# Mutating a minibinder against an SprT-like protein

The target was an SprT-like domain-containing protein from Alteromonadaceae.

Target sequence: MIHEVHRLFAVAERYFNRSFPLPDVSFRRSGKNAGTAFLQQNRINFHPVLLAANKAAFFSDVIPHEVSHLITWHTAGKRRRVKPHGPEWQAVMQHVYGVSPSTTHDFDLSVLGLTTFDYRCGCQTIALSVRRHNNVKKGMTYRCRRCGENLVFVENSGVT

Starting binder sequence: MTAKELMRAIARRALSDASDLLKSNPELYEKIKSLIDDGKFDEAMRLLIEVYDENNWDAREVAEEVLADHPEMMEDDEFYDFFTLNPGVQ

Predicted complex (target, then binder):
Amino acid sequence: MIHEVHRLFAVAERYFNRSFPLPDVSFRRSGKNAGTAFLQQNRINFHPVLLAANKAAFFSDVIPHEVSHLITWHTAGKRRRVKPHGPEWQAVMQHVYGVSPSTTHDFDLSVLGLTTFDYRCGCQTIALSVRRHNNVKKGMTYRCRRCGENLVFVENSGVT
Amino acid sequence: MTAKELMRAIARRALSDASDLLKSNPELYEKIKSLIDDGKFDEAMRLLIEVYDENNWDAREVAEEVLADHPEMMEDDEFYDFFTLNPGVQ
Repeated sequence: MIHEVHRLFAVAERYFNRSFPLPDVSFRRSGKNAGTAFLQQNRINFHPVLLAANKAAFFSDVIPHEVSHLITWHTAGKRRRVKPHGPEWQAVMQHVYGVSPSTTHDFDLSVLGLTTFDYRCGCQTIALSVRRHNNVKKGMTYRCRRCGENLVFVENSGVT
Repeated sequence: MTAKELMRAIARRALSDASDLLKSNPELYEKIKSLIDDGKFDEAMRLLIEVYDENNWDAREVAEEVLADHPEMMEDDEFYDFFTLNPGVQ
């Protein structure tokens, strides 16, 4: 993991003919994202469970995706506002790494075992997070974005 | 509404939603609350993101909920930087 990040930084250093400070690389302990770049901290993390289940896609797409955010930050984003997936990031992906910037991954999140709570409206059933469920118990309401109706908790009788 | 008011609202909401999680760590709760009161929203959010991540919660979810009523704030450079740099870029 760290070795590939450092290799991709070396590729960018050759491409731009300058040095870049090597980033901090870590594994996130939880959450749903495959990777995240923390630009001001010069840091990235990766999801270890999603990595283990999807190694090829991580090395071909996810790792260069996050590294490209840091390279874009160092080459442009420190000095001016740059959209995260805008032309600058797309150029790094395409021209530095040869990776299509339109590549997306809908990894199967079931391997994460996340707790969710089913809610319904007139049009569908939606899984809400523990945080949102706690807020409903405190009196908050959430609305379906498709139909606009309030979501109602679906209680599971006889299920543990 | 100013960018700082919205950043404070996000940080306060994130702390409030995590208050039960932080019952076992009142020193961290008070540290985060003090940072918010002092207008140090980036520092407060970085600590809250760690708490959220440890519990499989998503701090971006909180920010999106608060931002939903103020979509024009994405045009403000200070708020944009806060929102995109905390909780990170994906």

Every structure and every effect on binding described here was predicted by computer rather than measured.

## Round 1: E54Y

E54Y, in binder helix 3, made predicted binding much weaker. The glutamate had formed a salt bridge with target R29 and hydrogen-bonded through its backbone to target S30. The tyrosine variant could not be placed reliably on the target. Losing the charge pair or adding a bulky ring may have been responsible. The starting sequence remained the working design.

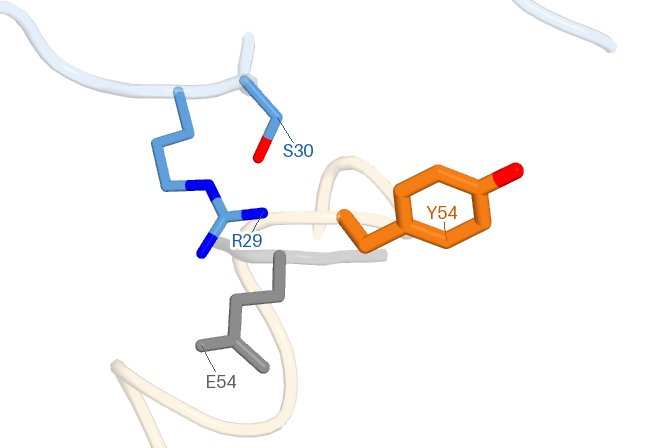
E54Y near target R29 and S30, with the variant laid onto the earlier pose, the old side chain gray, the new one orange and target residues blue. Dashes in these pictures mark polar contacts in a single prediction; a bond that most other predictions lack is treated as absent in the text.

## Round 2: D20T

D20T, in binder helix 1, brought a large predicted loss. The aspartate had only grazed target K138, yet the variant had no dependable binding position. Such a faint contact does not explain the result, although threonine both removes a negative charge near a lysine and is less favorable in helices than many residues.

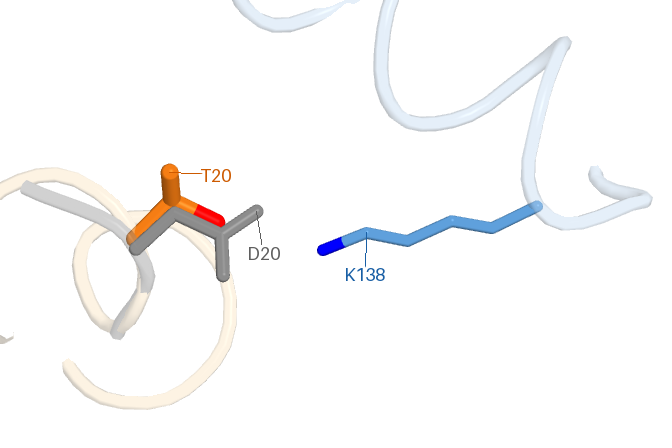
D20T beside target K138, with the variant superimposed on the earlier pose.

## Round 3: L85Y

With L85Y, in binder helix 6, the modelled interface improved. Leucine had rested against target L39 and Q40. Tyrosine kept the L39 contact, gave up Q40 and hydrogen-bonded to the backbone of target V82, while binder N56 stopped pressing against target S30. The gain plausibly came from a side chain that offers both a nonpolar face and a polar tip. L85Y was carried into the working design.

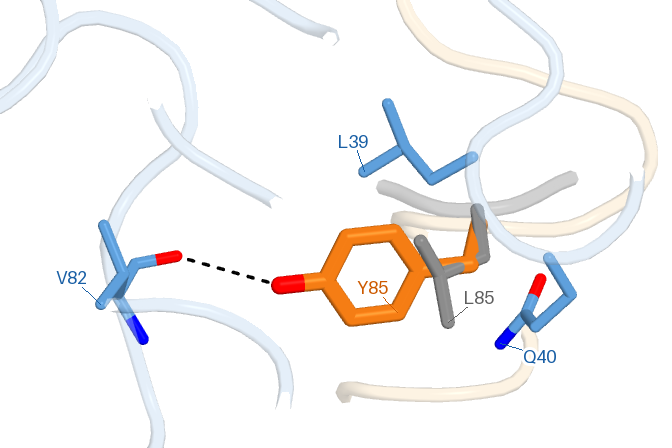
L85Y with target L39, Q40 and V82.

## Round 4: Q90H

Q90H, at the binder's C-terminus, decreased predicted affinity. Glutamine had lain against target N33 and hydrogen-bonded to it, while its backbone bonded to target H65. Histidine touched and hydrogen-bonded to H65 but let go of N33.

The binder also moved. Its E64 and E78 gained salt bridges to target R132 and R81, respectively, but its M74 and Y80 lost hold of R81, and its E54 of target S30. The flexible amide may have seated the tail better than a ring could, and the glutamine was kept.

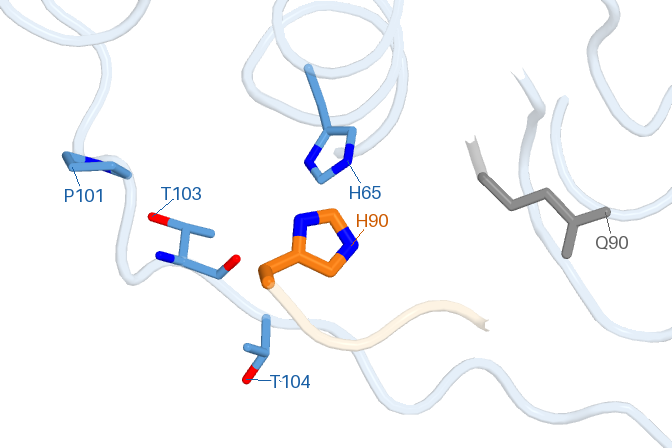
Q90H among target H65, P101, T103 and T104, with the old binder laid onto the new pose.

## Round 5: E61Q

Computed binding went down sharply with E61Q, in binder helix 4. The glutamate had nestled against target R131 and R132, formed salt bridges with both and hydrogen-bonded to target S129. The variant yielded no trustworthy complex. Because glutamine has nearly the same shape and can still hydrogen-bond, the negative charge was probably what mattered.

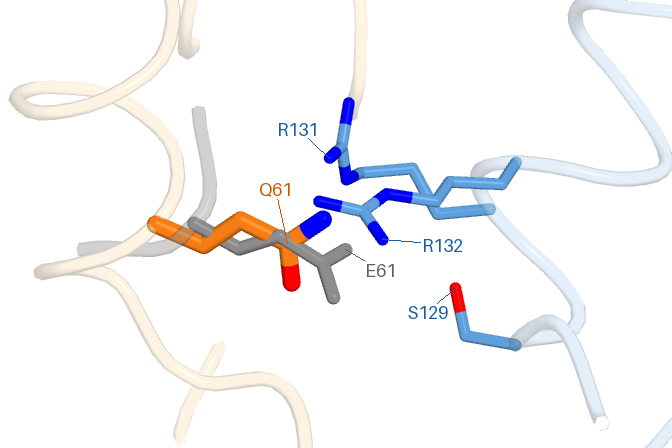
E61Q with target S129, R131 and R132, the variant overlaid on the earlier pose.

## Round 6: E65R

E65R, one turn further along binder helix 4, also caused a large predicted loss. E65 had paired with target R131 and R132, and had both leaned on and hydrogen-bonded to target Y142. With arginine here, the binder's placement became uncertain. The likely reason was that a positive charge now faced the arginines that the glutamate had attracted.

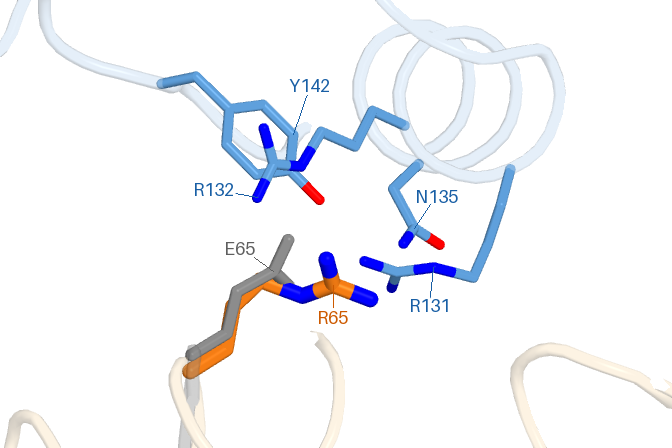
E65R near target R131, R132, N135 and Y142, with the variant set on the earlier pose.

## Round 7: E61P

E61P made predicted binding far weaker and left no reliable model of the complex. Like glutamine, proline could not supply the salt bridges to target R131 and R132. It may also have distorted binder helix 4, but round 5 suggested that losing the charge was already enough.

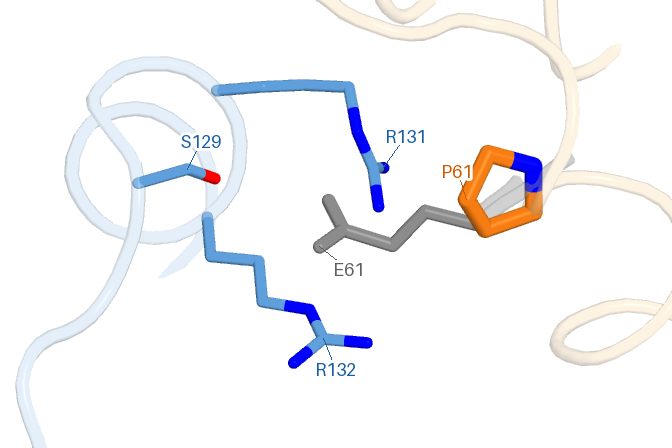
E61P beside target S129, R131 and R132, with the variant superimposed on the earlier pose.

## Round 8: W57D

The modelled interface deteriorated greatly with W57D, in the loop between binder helices 3 and 4. Tryptophan had lain against target R131. Aspartate instead formed salt bridges with R131 and target K32, and binder E61 also paired with K32. Other contacts appeared, but E61 lost its hydrogen bond to target S129 and binder R13 came away from target M140.

An aromatic ring gives arginine a broad surface to rest on, and the extra charge pairs apparently could not replace it. The tryptophan stayed.

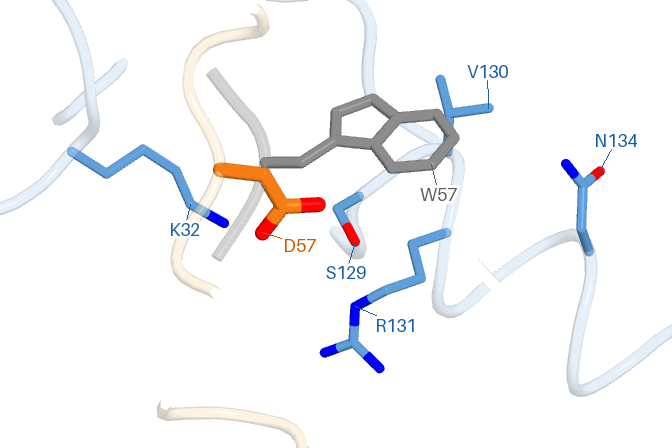
W57D with target K32, S129, V130, R131 and N134.

## Round 9: D17E

D17E, in binder helix 1, decreased predicted affinity steeply. Aspartate had sat snugly against target R131, paired with its charge and hydrogen-bonded to target N135. Glutamate retained only the salt bridge.

The binder settled differently, gaining salt bridges elsewhere while its Y52 and V62 lost contact with R131. One extra methylene seems to have spoiled the fit around this arginine, even though the charge was unchanged.

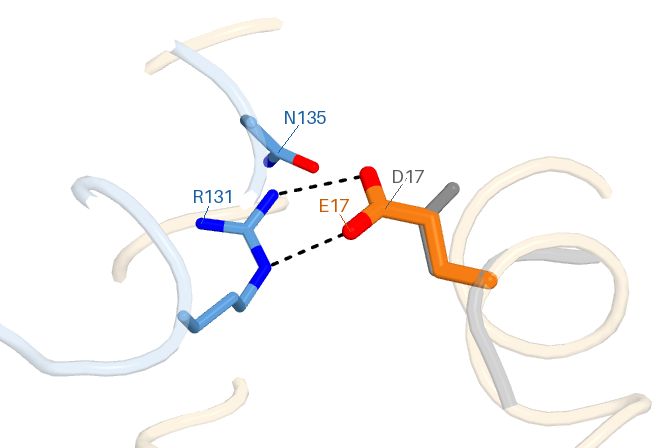
D17E with target R131 and N135, the old binder overlaid on the new pose.

## Round 10: V62A

Computed binding fell a long way with V62A, in binder helix 4. Valine had pressed against target R131, and the alanine variant found no convincing position on the target. Removing the valine's methyl groups probably left a gap beside the arginine, and it could also have loosened the binder's own packing.

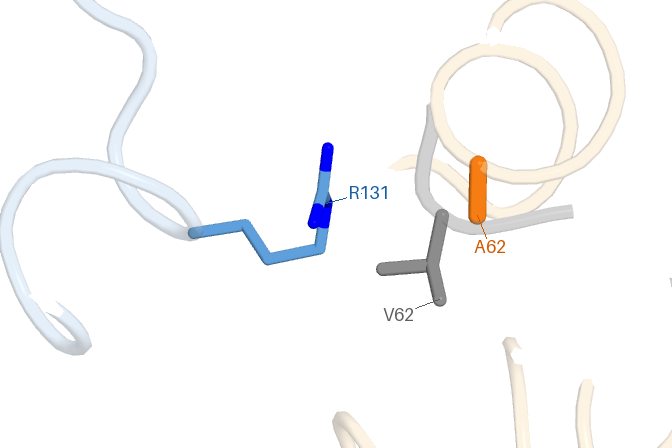
V62A next to target R131.

## Round 11: N56W

N56W, in the loop after binder helix 3, weakened predicted binding. Asparagine had hydrogen-bonded to the backbone of target G31 and touched target L114. Tryptophan did neither and rested on target S30, while binder M74 lost its backbone bond to target R81. A small polar side chain appeared to suit the exposed backbone of this target loop better than a large ring.

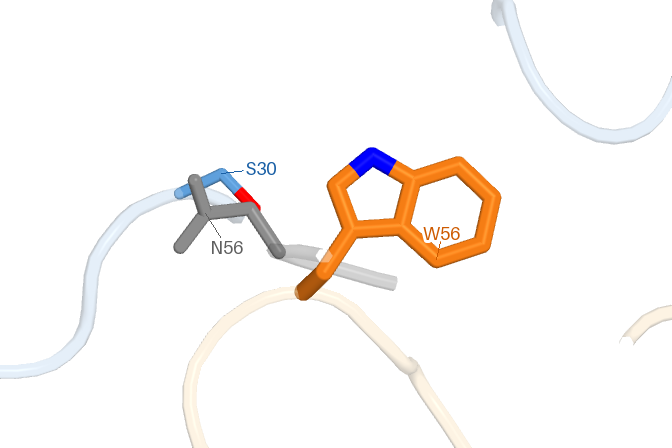
N56W beside target S30, with the old binder laid onto the new pose.

## Round 12: E61M

E61M produced a large predicted loss, again without a credible bound arrangement. Methionine is long and flexible enough that it might have lain along target R131 and R132, but it cannot form salt bridges with them and is a poor hydrogen-bond partner for target S129. Nonpolar contact evidently did not substitute for the carboxylate.

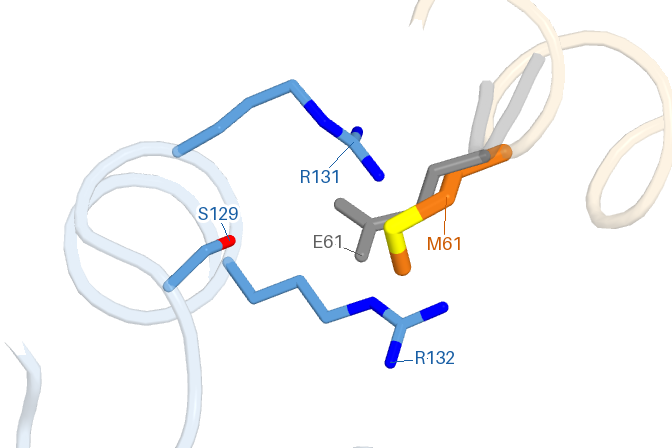
E61M near target S129, R131 and R132, with the variant set on the earlier pose.

## Round 13: D53I

With D53I, in binder helix 3, the modelled interface deteriorated. Aspartate had formed a salt bridge with target R28 and a backbone hydrogen bond to target S30. Isoleucine merely leaned on R28, and binder E50 took over the salt bridge.

As the binder shifted, its E54, N56 and M74 lost hydrogen bonds to target S30, G31 and R81, respectively. This polar stretch of the target seemed to favor a polar partner, and D53 was retained.

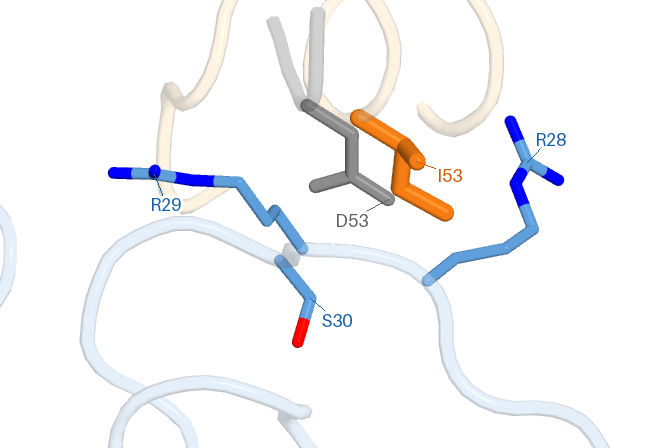
D53I with target R28, R29 and S30.

## Round 14: E61R

Predicted affinity decreased drastically with E61R, and the complex could not be modelled with confidence. The mutation put a positive charge where glutamate had bridged target R131 and R132, presumably adding repulsion. Glutamine, proline, methionine and arginine differ widely, but all lack a negative charge, which was the simplest explanation for their shared outcome.

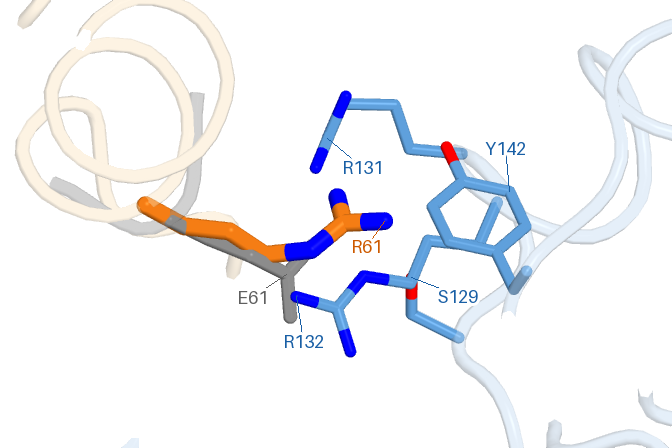
E61R with target S129, R131, R132 and Y142, the variant overlaid on the earlier pose.

## Round 15: D77E

Computed binding went down with D77E, in binder helix 6. Aspartate had formed a salt bridge with target R81, whereas the longer glutamate lay against target K83 and paired with it instead. R81 was also contacted by binder M74 and Y80, so the shorter acid may have been better at securing that cluster. As in round 9, conserving charge did not conserve the contacts.

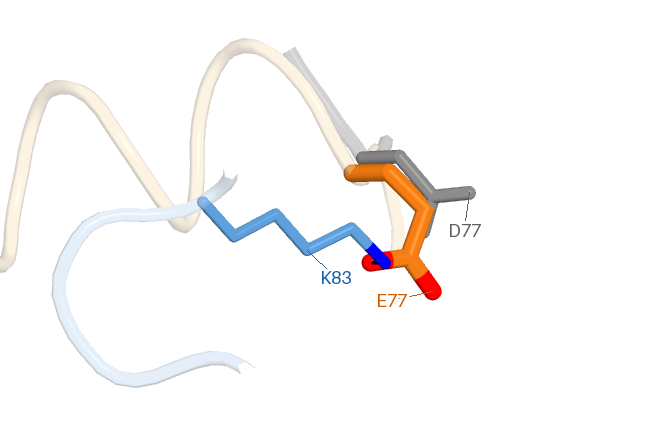
D77E beside target K83, with the old binder superimposed on the new pose.

## Round 16: R13E

R13E, in binder helix 1, made predicted binding much weaker. Arginine had touched target M140 while sitting close to the like charge of target R131. Glutamate kept the M140 contact, formed salt bridges with R131 and target R132, and hydrogen-bonded to target Y142.

Those local contacts looked favorable, but the binder was repositioned. Its S16 gained contacts with target N135, K138 and M140, while its Y52 left R131 and its D53 left target R28 and S30. Relieving the apparent repulsion may have drawn the binder out of a better overall fit. R13 stayed in the working design.

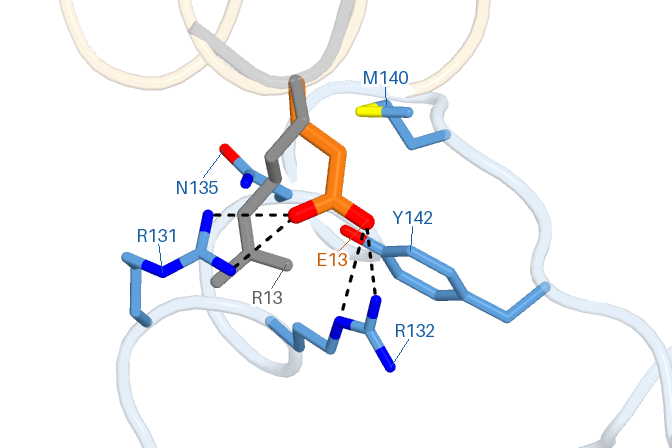
R13E among target R131, R132, N135, M140 and Y142, with the old binder laid onto the new pose.

## Round 17: D58A

D58A, in the loop before binder helix 4, gave a predicted loss. Aspartate had only brushed target K32, and alanine made no lasting contact with the target, although binder Y80 now touched target P84. The contacts explain little here. The aspartate may have offered longer-range attraction or helped shape the binder's loop.

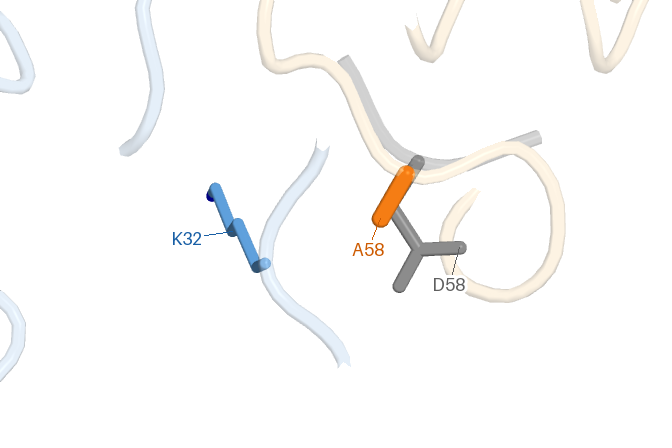
D58A near target K32.

## Round 18: P87F

P87F, in binder helix 6, brought a large predicted gain. Proline had made marginal contact with target F38, and phenylalanine only skimmed F38 and target T36, so the ring's own contacts hardly accounted for the result.

Nearby, binder T84 gained a hydrogen bond to target Q40, and binder Y85 came to rest against the same residue. Farther away, binder D53 lost its salt bridge to target R28 and hydrogen-bonded to target S30 through its side chain, replacing backbone bonds from binder D53 and E54. Removing proline may have freed the end of helix 6 to settle against the target, though no other substitution here tested that idea. P87F joined the working design.

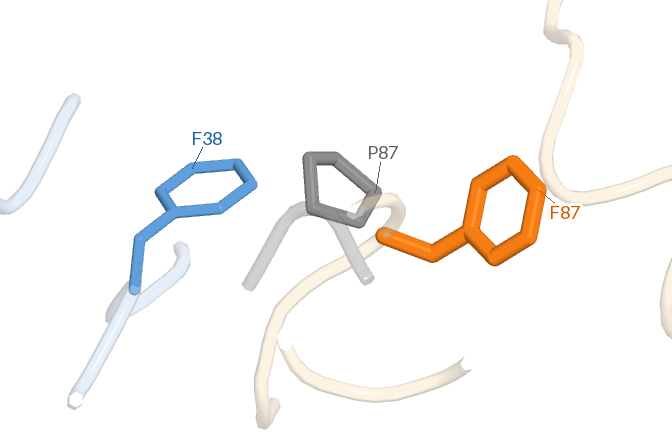
P87F beside target F38.

## The final design and what the target wants

The best design overall carried L85Y/P87F. Its interface was modelled with confidence, and its predicted binding was much stronger than that of the starting design.

Final binder sequence: MTAKELMRAIARRALSDASDLLKSNPELYEKIKSLIDDGKFDEAMRLLIEVYDENNWDAREVAEEVLADHPEMMEDDEFYDFFTYNFGVQ

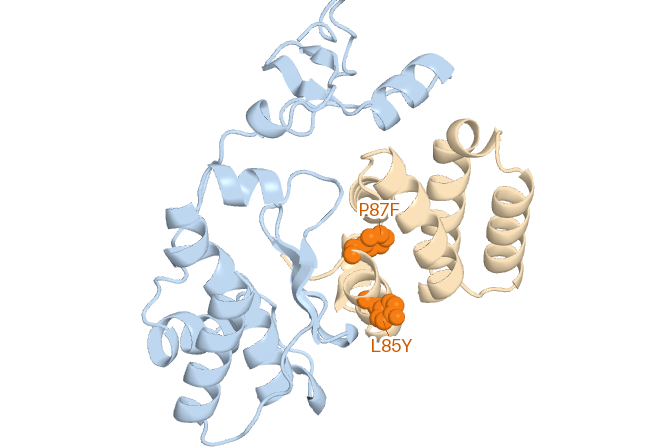
The whole final complex, with the target pale blue, the binder pale orange and the side chains that differ from the start shown as orange spheres.

Above all, the predictions favor a close-fitting, acidic surround for target R131 and R132. On the binder, that means glutamates at 61 and 65 to pair with both arginines, and a short aspartate at 17 to engage R131 and target N135. Binder W57 and V62, accompanied by Y52, supply the aromatic and nonpolar surface against R131.

Along target residues 28 to 33, the predictions favor polar and acidic partners. In the final model, binder E50 and D53 paired with target R29, and the original E54, N56 and D58 each fared better than the replacement tried. Target R81 was best served by the shorter acid at binder position 77, supported by binder Y80 and the backbone of M74 and E75.

Near the binder's C-terminus, the predictions favor tyrosine at 85, which ended up against target Q40 and Q41, and phenylalanine over proline at 87. Glutamine was preferred to histidine at 90, next to target N33, while binder V89 made a backbone-to-backbone bond with target A37.

The changes to avoid, on these predictions, are removing or reversing the acidic charges, including the peripheral D20, lengthening D17 or D77, and shrinking the side chains around target R131. Adding acids at binder positions 13 or 57 was also disfavored: both formed new salt bridges, yet the modelled interface as a whole deteriorated greatly.